# Editing a minibinder against a JAB domain-containing protein

The target is a JAB domain-containing protein from Peptostreptococcaceae, possibly one domain of a longer chain. Its binding site spans two helical stretches and the residues just beyond each, mixing hydrophobic side chains with charged ones.

Target sequence: MENKVQEKRVNVVSLKVVKESSVLYETRKISNLYDVYRLVKNFLIDSEREKFVVACLDTKNQPVSIEVVSVGTVNSAIVHPREVFKTVVITNASKIICFHNHASGSVAISEEDESMTERLIKSGEVLKIQLVDHIIVGDNDKYFSFKENNKI

Starting binder, a three-helix design of 63 residues: DDREFRKQLAEMIEEIAEPMTKEQKKKFLKRLKKNEKEYYEENEEEKVEIAEEFIKIMEKSLK

Structure prediction before any mutation:
Amino acid sequence: MENKVQEKRVNVVSLKVVKESSVLYETRKISNLYDVYRLVKNFLIDSEREKFVVACLDTKNQPVSIEVVSVGTVNSAIVHPREVFKTVVITNASKIICFHNHASGSVAISEEDESMTERLIKSGEVLKIQLVDHIIVGDNDKYFSFKENNKI
Amino acid sequence: DDREFRKQLAEMIEEIAEPMTKEQKKKFLKRLKKNEKEYYEENEEEKVEIAEEFIKIMEKSLK
């Protein structure tokens, strides 16, 4: 009986693909994209600054890397497709899920959030790297999913 | 509009490629060629054209 818990490490990486840390997780607890959100949200909770985080996924939706791509000020977080896809290409990932918080703690999306998401979708389509969701993380365990709201 | 988007994509590929090692560039080039073939089979003409542009950029970067 294969009852030993299978565990893997996912690397938390940054610019120039240098491993900065890792997070241990149980593979069987990642069965859907919400489970990836639960893994990543710790990088976003209690943050007074806006952060944009990319989780790179394999074909089985297991995270192969997590990167904090941007740290900004209120409504001035700048996310360029080149910064998102640089790591994805190097890690040979086929899918990404993006996470972002607002300094206010609100999950209300802005025009900038929509525009950024559209550019990432289009850039990903050309590279055959699917943006499976973009999740805005807010206060009190609230979140907004672009996919759940039919914006992806 | 589409012309500006394609220009931005080409610039993105150049910027992504700049810090890559030679081995990473070869791996990325292989991926782009596979993507082009798949888009051709899917009749995605615009994506084939963009992929060809990316391939040219990466081949130039390897020289």

All structures and binding changes here are computed predictions, and none was measured in the lab. Each mutant is built from and compared with the parent sequence, the best design so far. Target residues are labelled as such, and all others belong to the binder.

## Met12→Phe and Phe28→Ala

Met12, in helix 1, rests against target Pro81 and Arg82. Phe28, in helix 2, meets target Val89 and Leu127. Will these edits let the binder engage the target more strongly?

Result: No, far less strongly, by prediction. No reliable binding arrangement emerges. Crowding at position 12 or a cavity at 28 could be responsible.

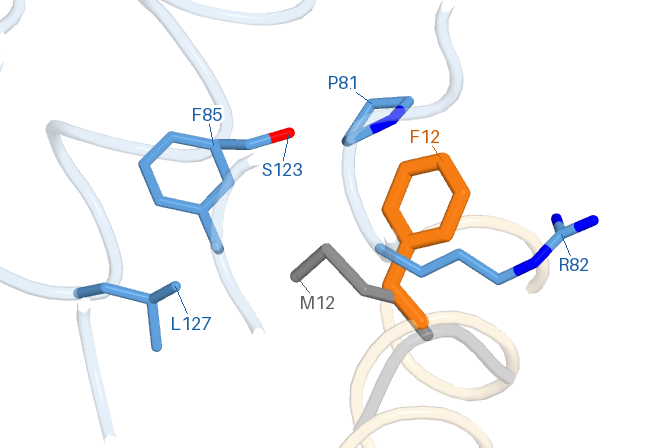
Met12→Phe laid onto the parent's pose near target Pro81, Arg82 and Phe85, with the old side chain gray, the new orange and target residues blue. Each close-up shows one of several predicted models, with close polar atoms joined by dashes; a bond that most other predictions lack is treated as absent in the text.

## Phe5→Asp and Arg31→Asp

Phe5, in helix 1, touches target Lys122. Arg31, in helix 2, hydrogen-bonds to the backbone of target Ala93 and lies against target Ile129. After these edits, does the binder bind more or less avidly?

Result: Much less avidly, it seems, with no dependable complex predicted. Aspartate probably replaces neither the ring's nonpolar surface nor arginine's long reach as a hydrogen-bond donor.

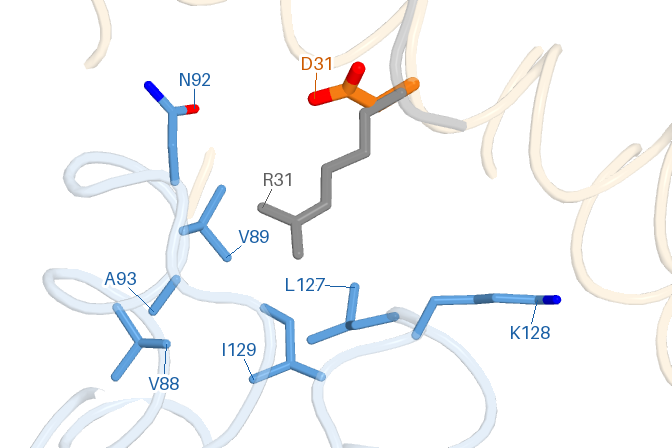
Arg31→Asp with target Asn92, Ala93 and Ile129.

## Phe28→Ile and Tyr39→Trp

Phe28 contacts target Val89 and Leu127. Further along helix 2, Tyr39 hydrogen-bonds to the backbone of target Glu125 and Val126 and leans on target Val126 and Lys128. Do these edits leave binding unchanged?

Result: No, predicted binding goes down. The binder sits differently, with Ile28 on target Ile90 and Trp39 hydrogen-bonded to target Asn92. The new shapes may not fit the original arrangement.

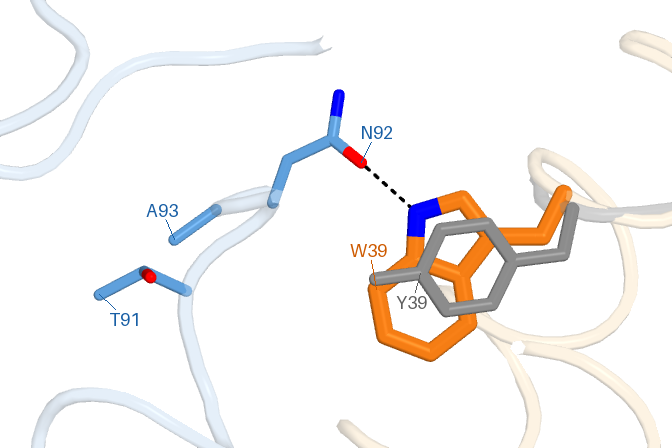
Tyr39→Trp near target Thr91, Asn92 and Ala93, with the parent laid onto the new pose.

## Glu42→Asn and Phe54→Trp

Glu42, in helix 2, forms a salt bridge with target Lys128. Phe54, in helix 3, covers target Val126 and Leu127. Will this mutant engage the target more strongly?

Result: No, less strongly, in the model. Asn42 loses the salt bridge, while Trp54 keeps both hydrophobic partners. The lost charge or the larger ring could explain the decline.

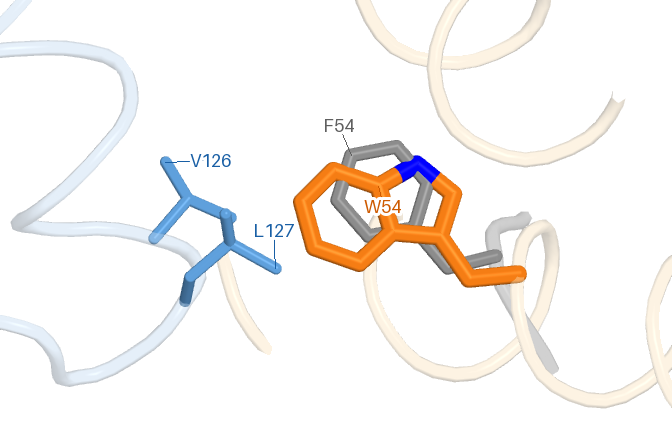
Phe54→Trp with target Val126 and Leu127.

## Arg31→Ile and Glu38→Arg

Arg31 reaches target Ala93 and Ile129, and Glu38, in helix 2, pairs with target Lys128. After these edits, is binding more or less avid?

Result: Far less avid, the prediction suggests, and the binder cannot be placed reliably. Isoleucine's side chain cannot hydrogen-bond, and Arg38 may repel the target lysine.

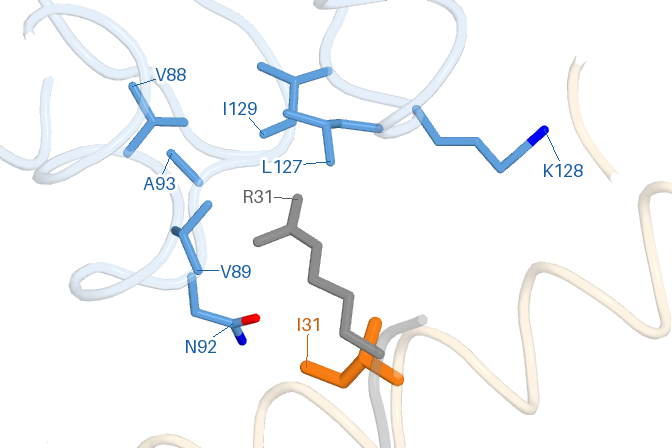
Arg31→Ile laid onto the parent's pose near target Ala93, Lys128 and Ile129.

## Leu9→Met and Lys27→Arg

Leu9, in helix 1, sits against target Ser123 and Val126. Lys27, in helix 2, touches target Asn92. Do these edits leave binding unchanged?

Result: No, predicted binding goes up, and both edits enter the parent sequence. Met9 keeps leucine's partners, while Arg27 rests on target Ile90 and hydrogen-bonds to its backbone. Arg31 gains a backbone bond to target Val88, though Tyr39 loses its bond to target Val126. Arginine's reach and methionine's flexibility may both help.

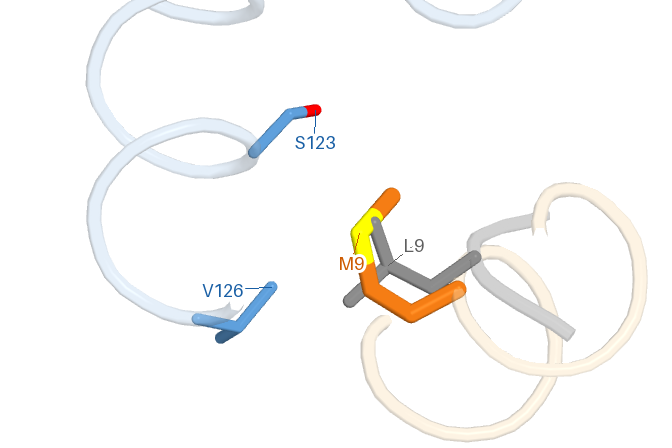
Leu9→Met with target Ser123 and Val126.

## Pro19→Glu and Asn35→Ile

Pro19, in helix 1, has no lasting target contact. Asn35, in helix 2, hydrogen-bonds to the backbone of target Leu127 and touches target Lys128. Will these edits let the binder engage more strongly?

Result: Yes, more strongly, as modelled, and both are carried forward. Glu19 forms a salt bridge with target Lys86, and Ile35 lies against target Leu127 and Lys128. The new charge pair and nonpolar contact plausibly outweigh the lost hydrogen bond. Removing proline may also steady the helix.

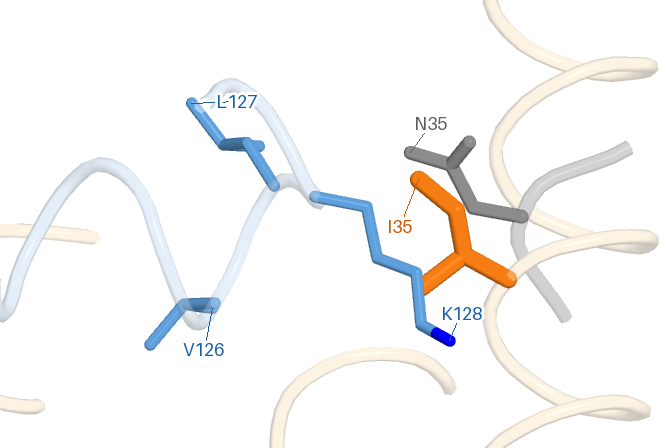
Asn35→Ile with target Val126, Leu127 and Lys128.

## Gln8→Met, Gln24→Met, Arg27→Gln and Arg31→Lys

Gln8, in helix 1, has no regular target partner, and Gln24, in helix 2, grazes target Ile90. Arg27 bonds to that residue's backbone, and Arg31 now bonds to target Asn92 and Ala93. Does this mutant bind more or less avidly?

Result: Less avidly, the model suggests. Met8 reaches target His80 and Met24 meets target Ile90, but Gln27 loses the backbone bond. Lys31 switches to the backbone of target Val89 and Thr91. The added packing apparently cannot compensate for losing the arginines.

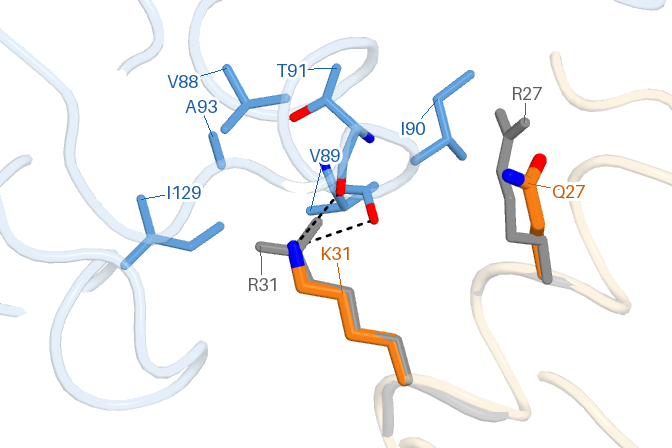
Arg31→Lys and Arg27→Gln near target Val89, Ile90, Thr91 and Ala93, with the parent laid onto the new pose.

## Met20→Leu and Lys63→Gln

Met20, in the loop after helix 1, touches target Ile90. The terminal Lys63 makes no sustained target contact. Do these edits leave binding unchanged?

Result: Yes, predicted binding is essentially unchanged, and the parent sequence stays. Leu20 contacts target Val89 and Ile90, while Met9 loses target Leu127. Leucine seems an adequate substitute at this hydrophobic spot.

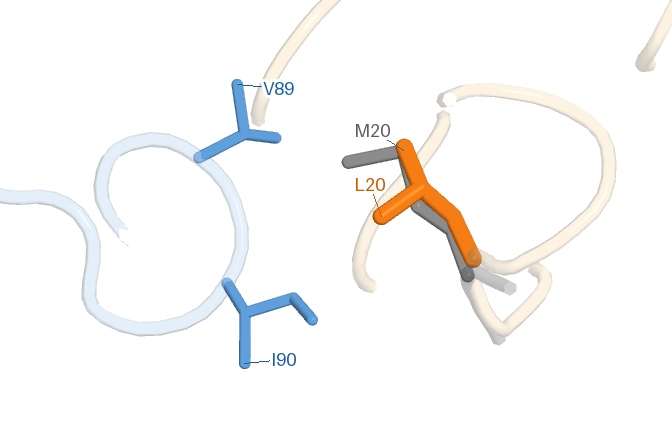
Met20→Leu with target Val89 and Ile90.

## Glu15→Leu, Gln24→Asn, Phe28→Ala and Ile35→Phe

Glu15, in helix 1, pairs with target Arg82, and Gln24 skims target Ile90. Phe28 meets target Val89, and Ile35 meets target Leu127 and Lys128. Will these edits strengthen engagement?

Result: No, it is predicted to be much weaker, with no trustworthy placement. Both mutants containing Ala28 fare badly, hinting that the ring matters, although neither isolates it.

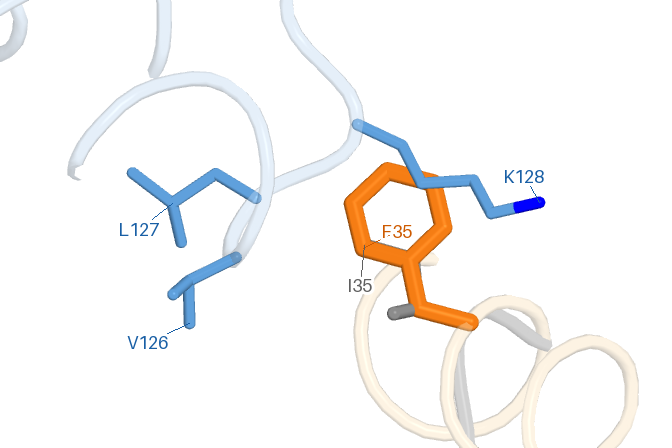
Ile35→Phe laid onto the parent's pose near target Val126, Leu127 and Lys128.

## Glu15→Gly, Tyr39→Ala, Glu46→Leu and Ile55→Val

Glu15 bridges to target Arg82. Tyr39 bonds to the backbone of target Glu125 and touches target Lys128. Glu46 and Ile55, in helix 3, lack consistent target contacts. After these edits, is binding more or less avid?

Result: Apparently neither; modelled binding looks unchanged, and the edits are not kept. Gly15 only brushes target Arg82 and Ala39 loses contact, while Met12 gains target Leu127 and Ile16 gains target Phe85. The Glu15 and Tyr39 contacts seem dispensable, or else are offset here.

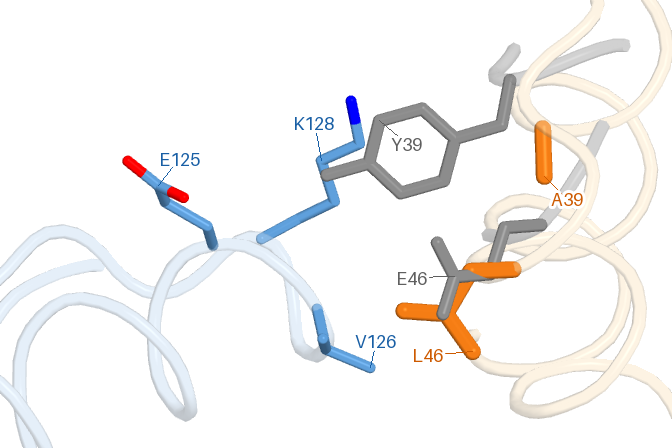
Tyr39→Ala and Glu46→Leu with target Glu125, Val126 and Lys128.

## Asp2→Glu and Arg31→Phe

Asp2, just before helix 1, forms a salt bridge with target Lys122. Arg31 hydrogen-bonds to target Asn92 and Ala93. Do these edits leave binding unchanged?

Result: No, computed binding goes down. Glu2 loses the bridge despite keeping its charge, and Phe31 only grazes target Asn92 and Leu127. A ring with no hydrogen-bond donor probably suits this target loop poorly.

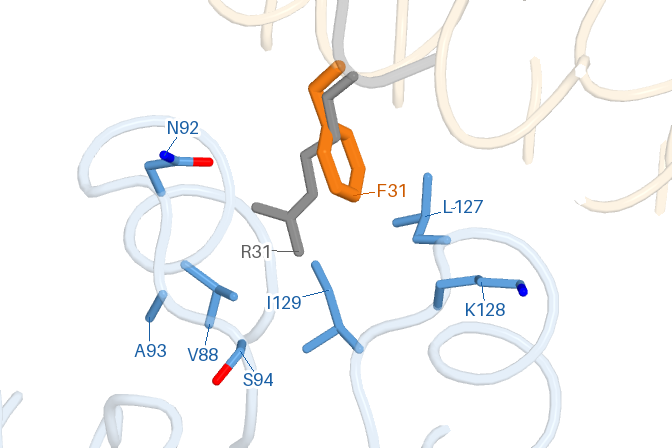
Arg31→Phe with target Asn92, Ala93 and Leu127.

## Glu15→Gln, Ile35→Tyr, Tyr39→Ser and Ile50→Val

Glu15 pairs with target Arg82, Ile35 covers target Leu127 and Lys128, and Tyr39 meets target Glu125 and Lys128. Ile50, in helix 3, rests on target Val126. Will this mutant engage more strongly?

Result: No, far less strongly, by prediction. Gln15 keeps contact without a salt bridge, Tyr35 loses target Leu127, Ser39 disengages and Val50 scarcely reaches target Val126. Glu42 also loses its bridge. Since positions 15 and 39 tolerate glycine and alanine, the edits at 35 and 50 are likelier causes.

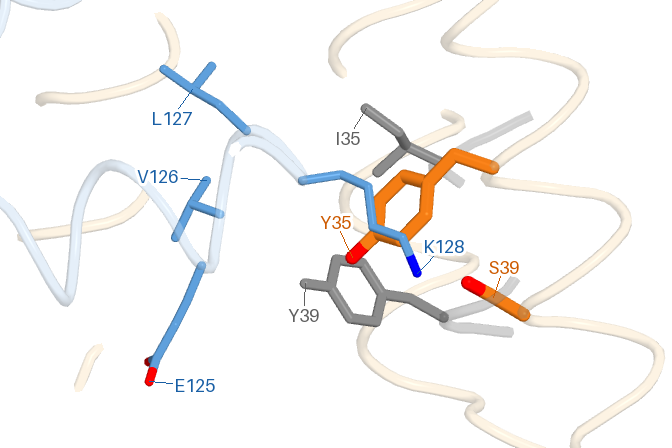
Ile35→Tyr and Tyr39→Ser with target Glu125 through Lys128.

## Phe5→Leu, Glu15→Asp, Tyr39→Phe and Glu42→Arg

Phe5 spans target Lys122, Ser123 and Val126, and Tyr39 bonds to target Glu125. Glu15 and Glu42 pair with target Arg82 and Lys128, respectively. After these edits, does the binder bind more or less avidly?

Result: Less avidly, it seems from the model. Asp15 keeps its bridge, but Leu5 loses target Val126, Phe39 packs without a hydrogen bond, and Arg42 disengages. Charge reversal near target Lys128 and reduced coverage at position 5 are plausible costs.

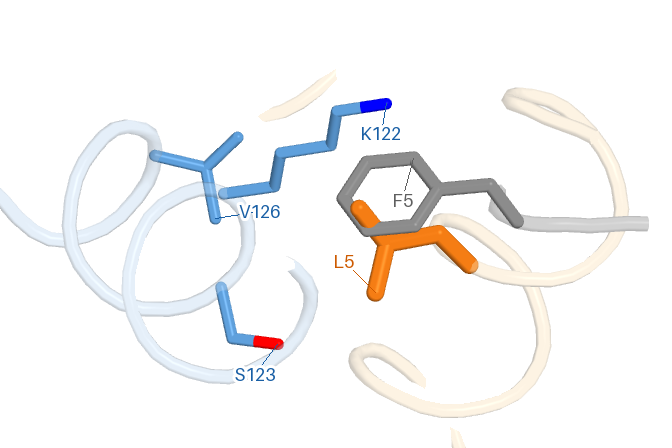
Phe5→Leu with target Lys122, Ser123 and Val126.

## Asp1→Ser, Ala10→Val, Glu15→Gly and Phe54→Leu

Neither the terminal Asp1 nor Ala10, in helix 1, holds a target contact. Glu15 pairs with target Arg82, and Phe54 covers target Val126 and Leu127. Do these edits leave binding unchanged?

Result: No, predicted binding goes up, and all four join the parent sequence. Ser1 and Val10 stay off the target, and Gly15 and Leu54 merely brush it, so their own contacts do not explain the gain. Elsewhere, Ile13 gains target Leu127, Ile16 gains target Phe85, and Tyr39 gains target Val126. Smaller side chains may let these residues settle closer.

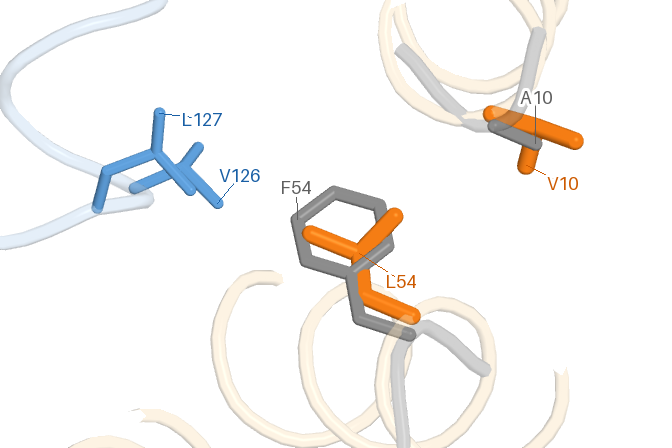
Phe54→Leu and Ala10→Val with target Val126 and Leu127.

## Met12→Glu and Ile50→Leu

Met12 nestles against target Pro81, Arg82 and Phe85, and Ile50 touches target Val126. Will these edits let the binder engage more strongly?

Result: No, less strongly, as computed. Leu50 keeps its partner. Glu12 forms a salt bridge with target Arg119 but gives up target Pro81 and Phe85, and Ile13 and Ile16 also lose hydrophobic contacts. The charge pair seems a poor trade for that packing.

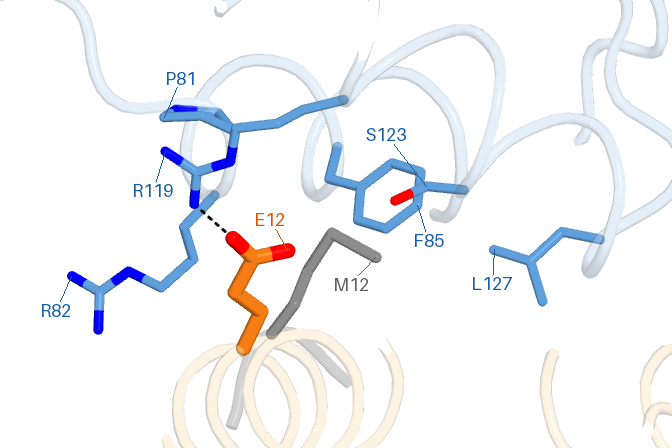
Met12→Glu with target Pro81, Arg82, Phe85 and Arg119.

## Met12→Asp and Ile16→His

Met12 contacts target Pro81, Arg82 and Phe85. One helical turn along, Ile16 lies against target Phe85, Lys86, Val89 and Ile90. Does this mutant bind more or less avidly?

Result: Much less avidly, the prediction suggests. Asp12 forms a salt bridge with target Arg82, and His16 bonds to that residue's backbone. Neither touches the hydrophobic partners of its predecessor, which probably costs more than the polar contacts return.

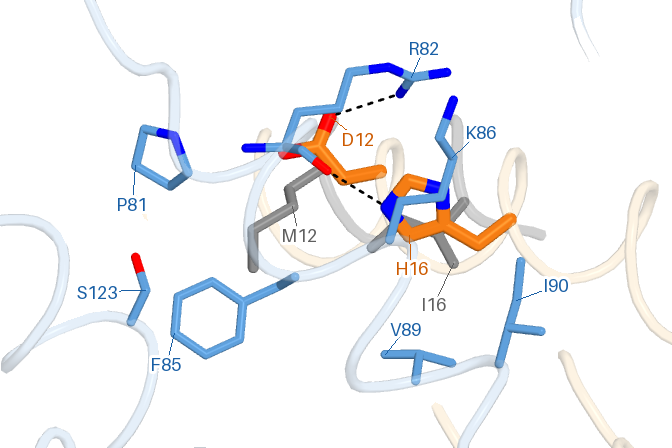
Ile16→His and Met12→Asp with target Arg82, Phe85, Lys86 and Val89.

## Arg31→Lys and Glu42→Ala

Arg31 hydrogen-bonds to target Asn92 and Ala93, and Glu42 pairs with target Lys128. Do these edits leave binding unchanged?

Result: No, predicted binding drops sharply, and no convincing complex emerges. Lysine keeps the charge but lacks arginine's broad hydrogen-bonding group, and alanine cannot form a salt bridge. Either loss may contribute.

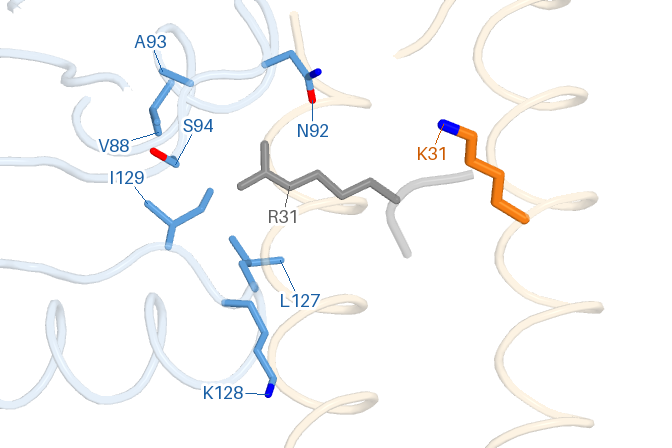
Arg31→Lys laid onto the parent's pose near target Asn92, Ala93 and Lys128.

## What this target wants from a binder

The best design carries Asp1→Ser, Leu9→Met, Ala10→Val, Glu15→Gly, Pro19→Glu, Lys27→Arg, Asn35→Ile and Phe54→Leu. It is predicted to bind far better than the starting binder, through a confidently modelled interface.

Final sequence: SDREFRKQMVEMIEGIAEEMTKEQKKRFLKRLKKIEKEYYEENEEEKVEIAEELIKIMEKSLK

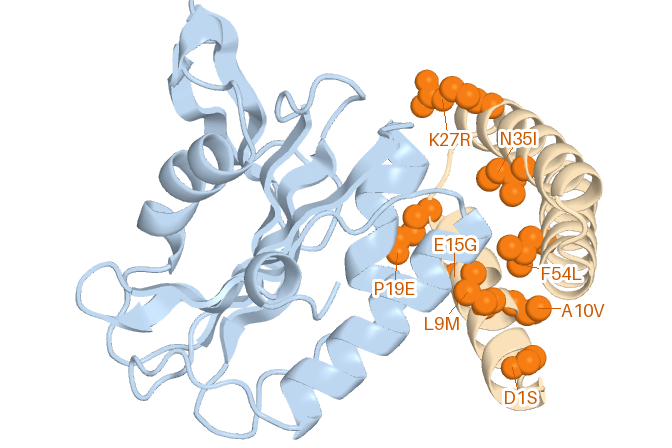
The final complex, with the target pale blue, the binder pale orange and side chains that differ from the start as orange spheres.

Every mutant combines edits, so preferences at single positions are inferences. The predictions favor a hydrophobic face along helix 1. Phe5, Met9 and Ile13 cover the region around target Ser123, Val126 and Leu127, while Met12 and Ile16 cover the target helix from Pro81 to Ile90. Methionine or leucine at 20, Phe28, Ile35 and Ile50 extend this surface.

Around it, the predictions favor arginines at 27 and 31, which donate hydrogen bonds to the target backbone at Ile90 and Ala93. They also favor complementary charges: Glu19 against target Arg82 and Lys86, Glu38 and Glu42 against target Lys128, and Lys47 against target Glu125. Not every contact needs preserving, since glycine at 15 and leucine at 54 appear in the best design and alanine at 39 can be tolerated.

The predictions argue against polar replacements at 12 or 16, aromatic rings at 12 or 35, a smaller side chain at 28, replacing Arg31 even with lysine, and removing or reversing the negative charges facing target Lys128.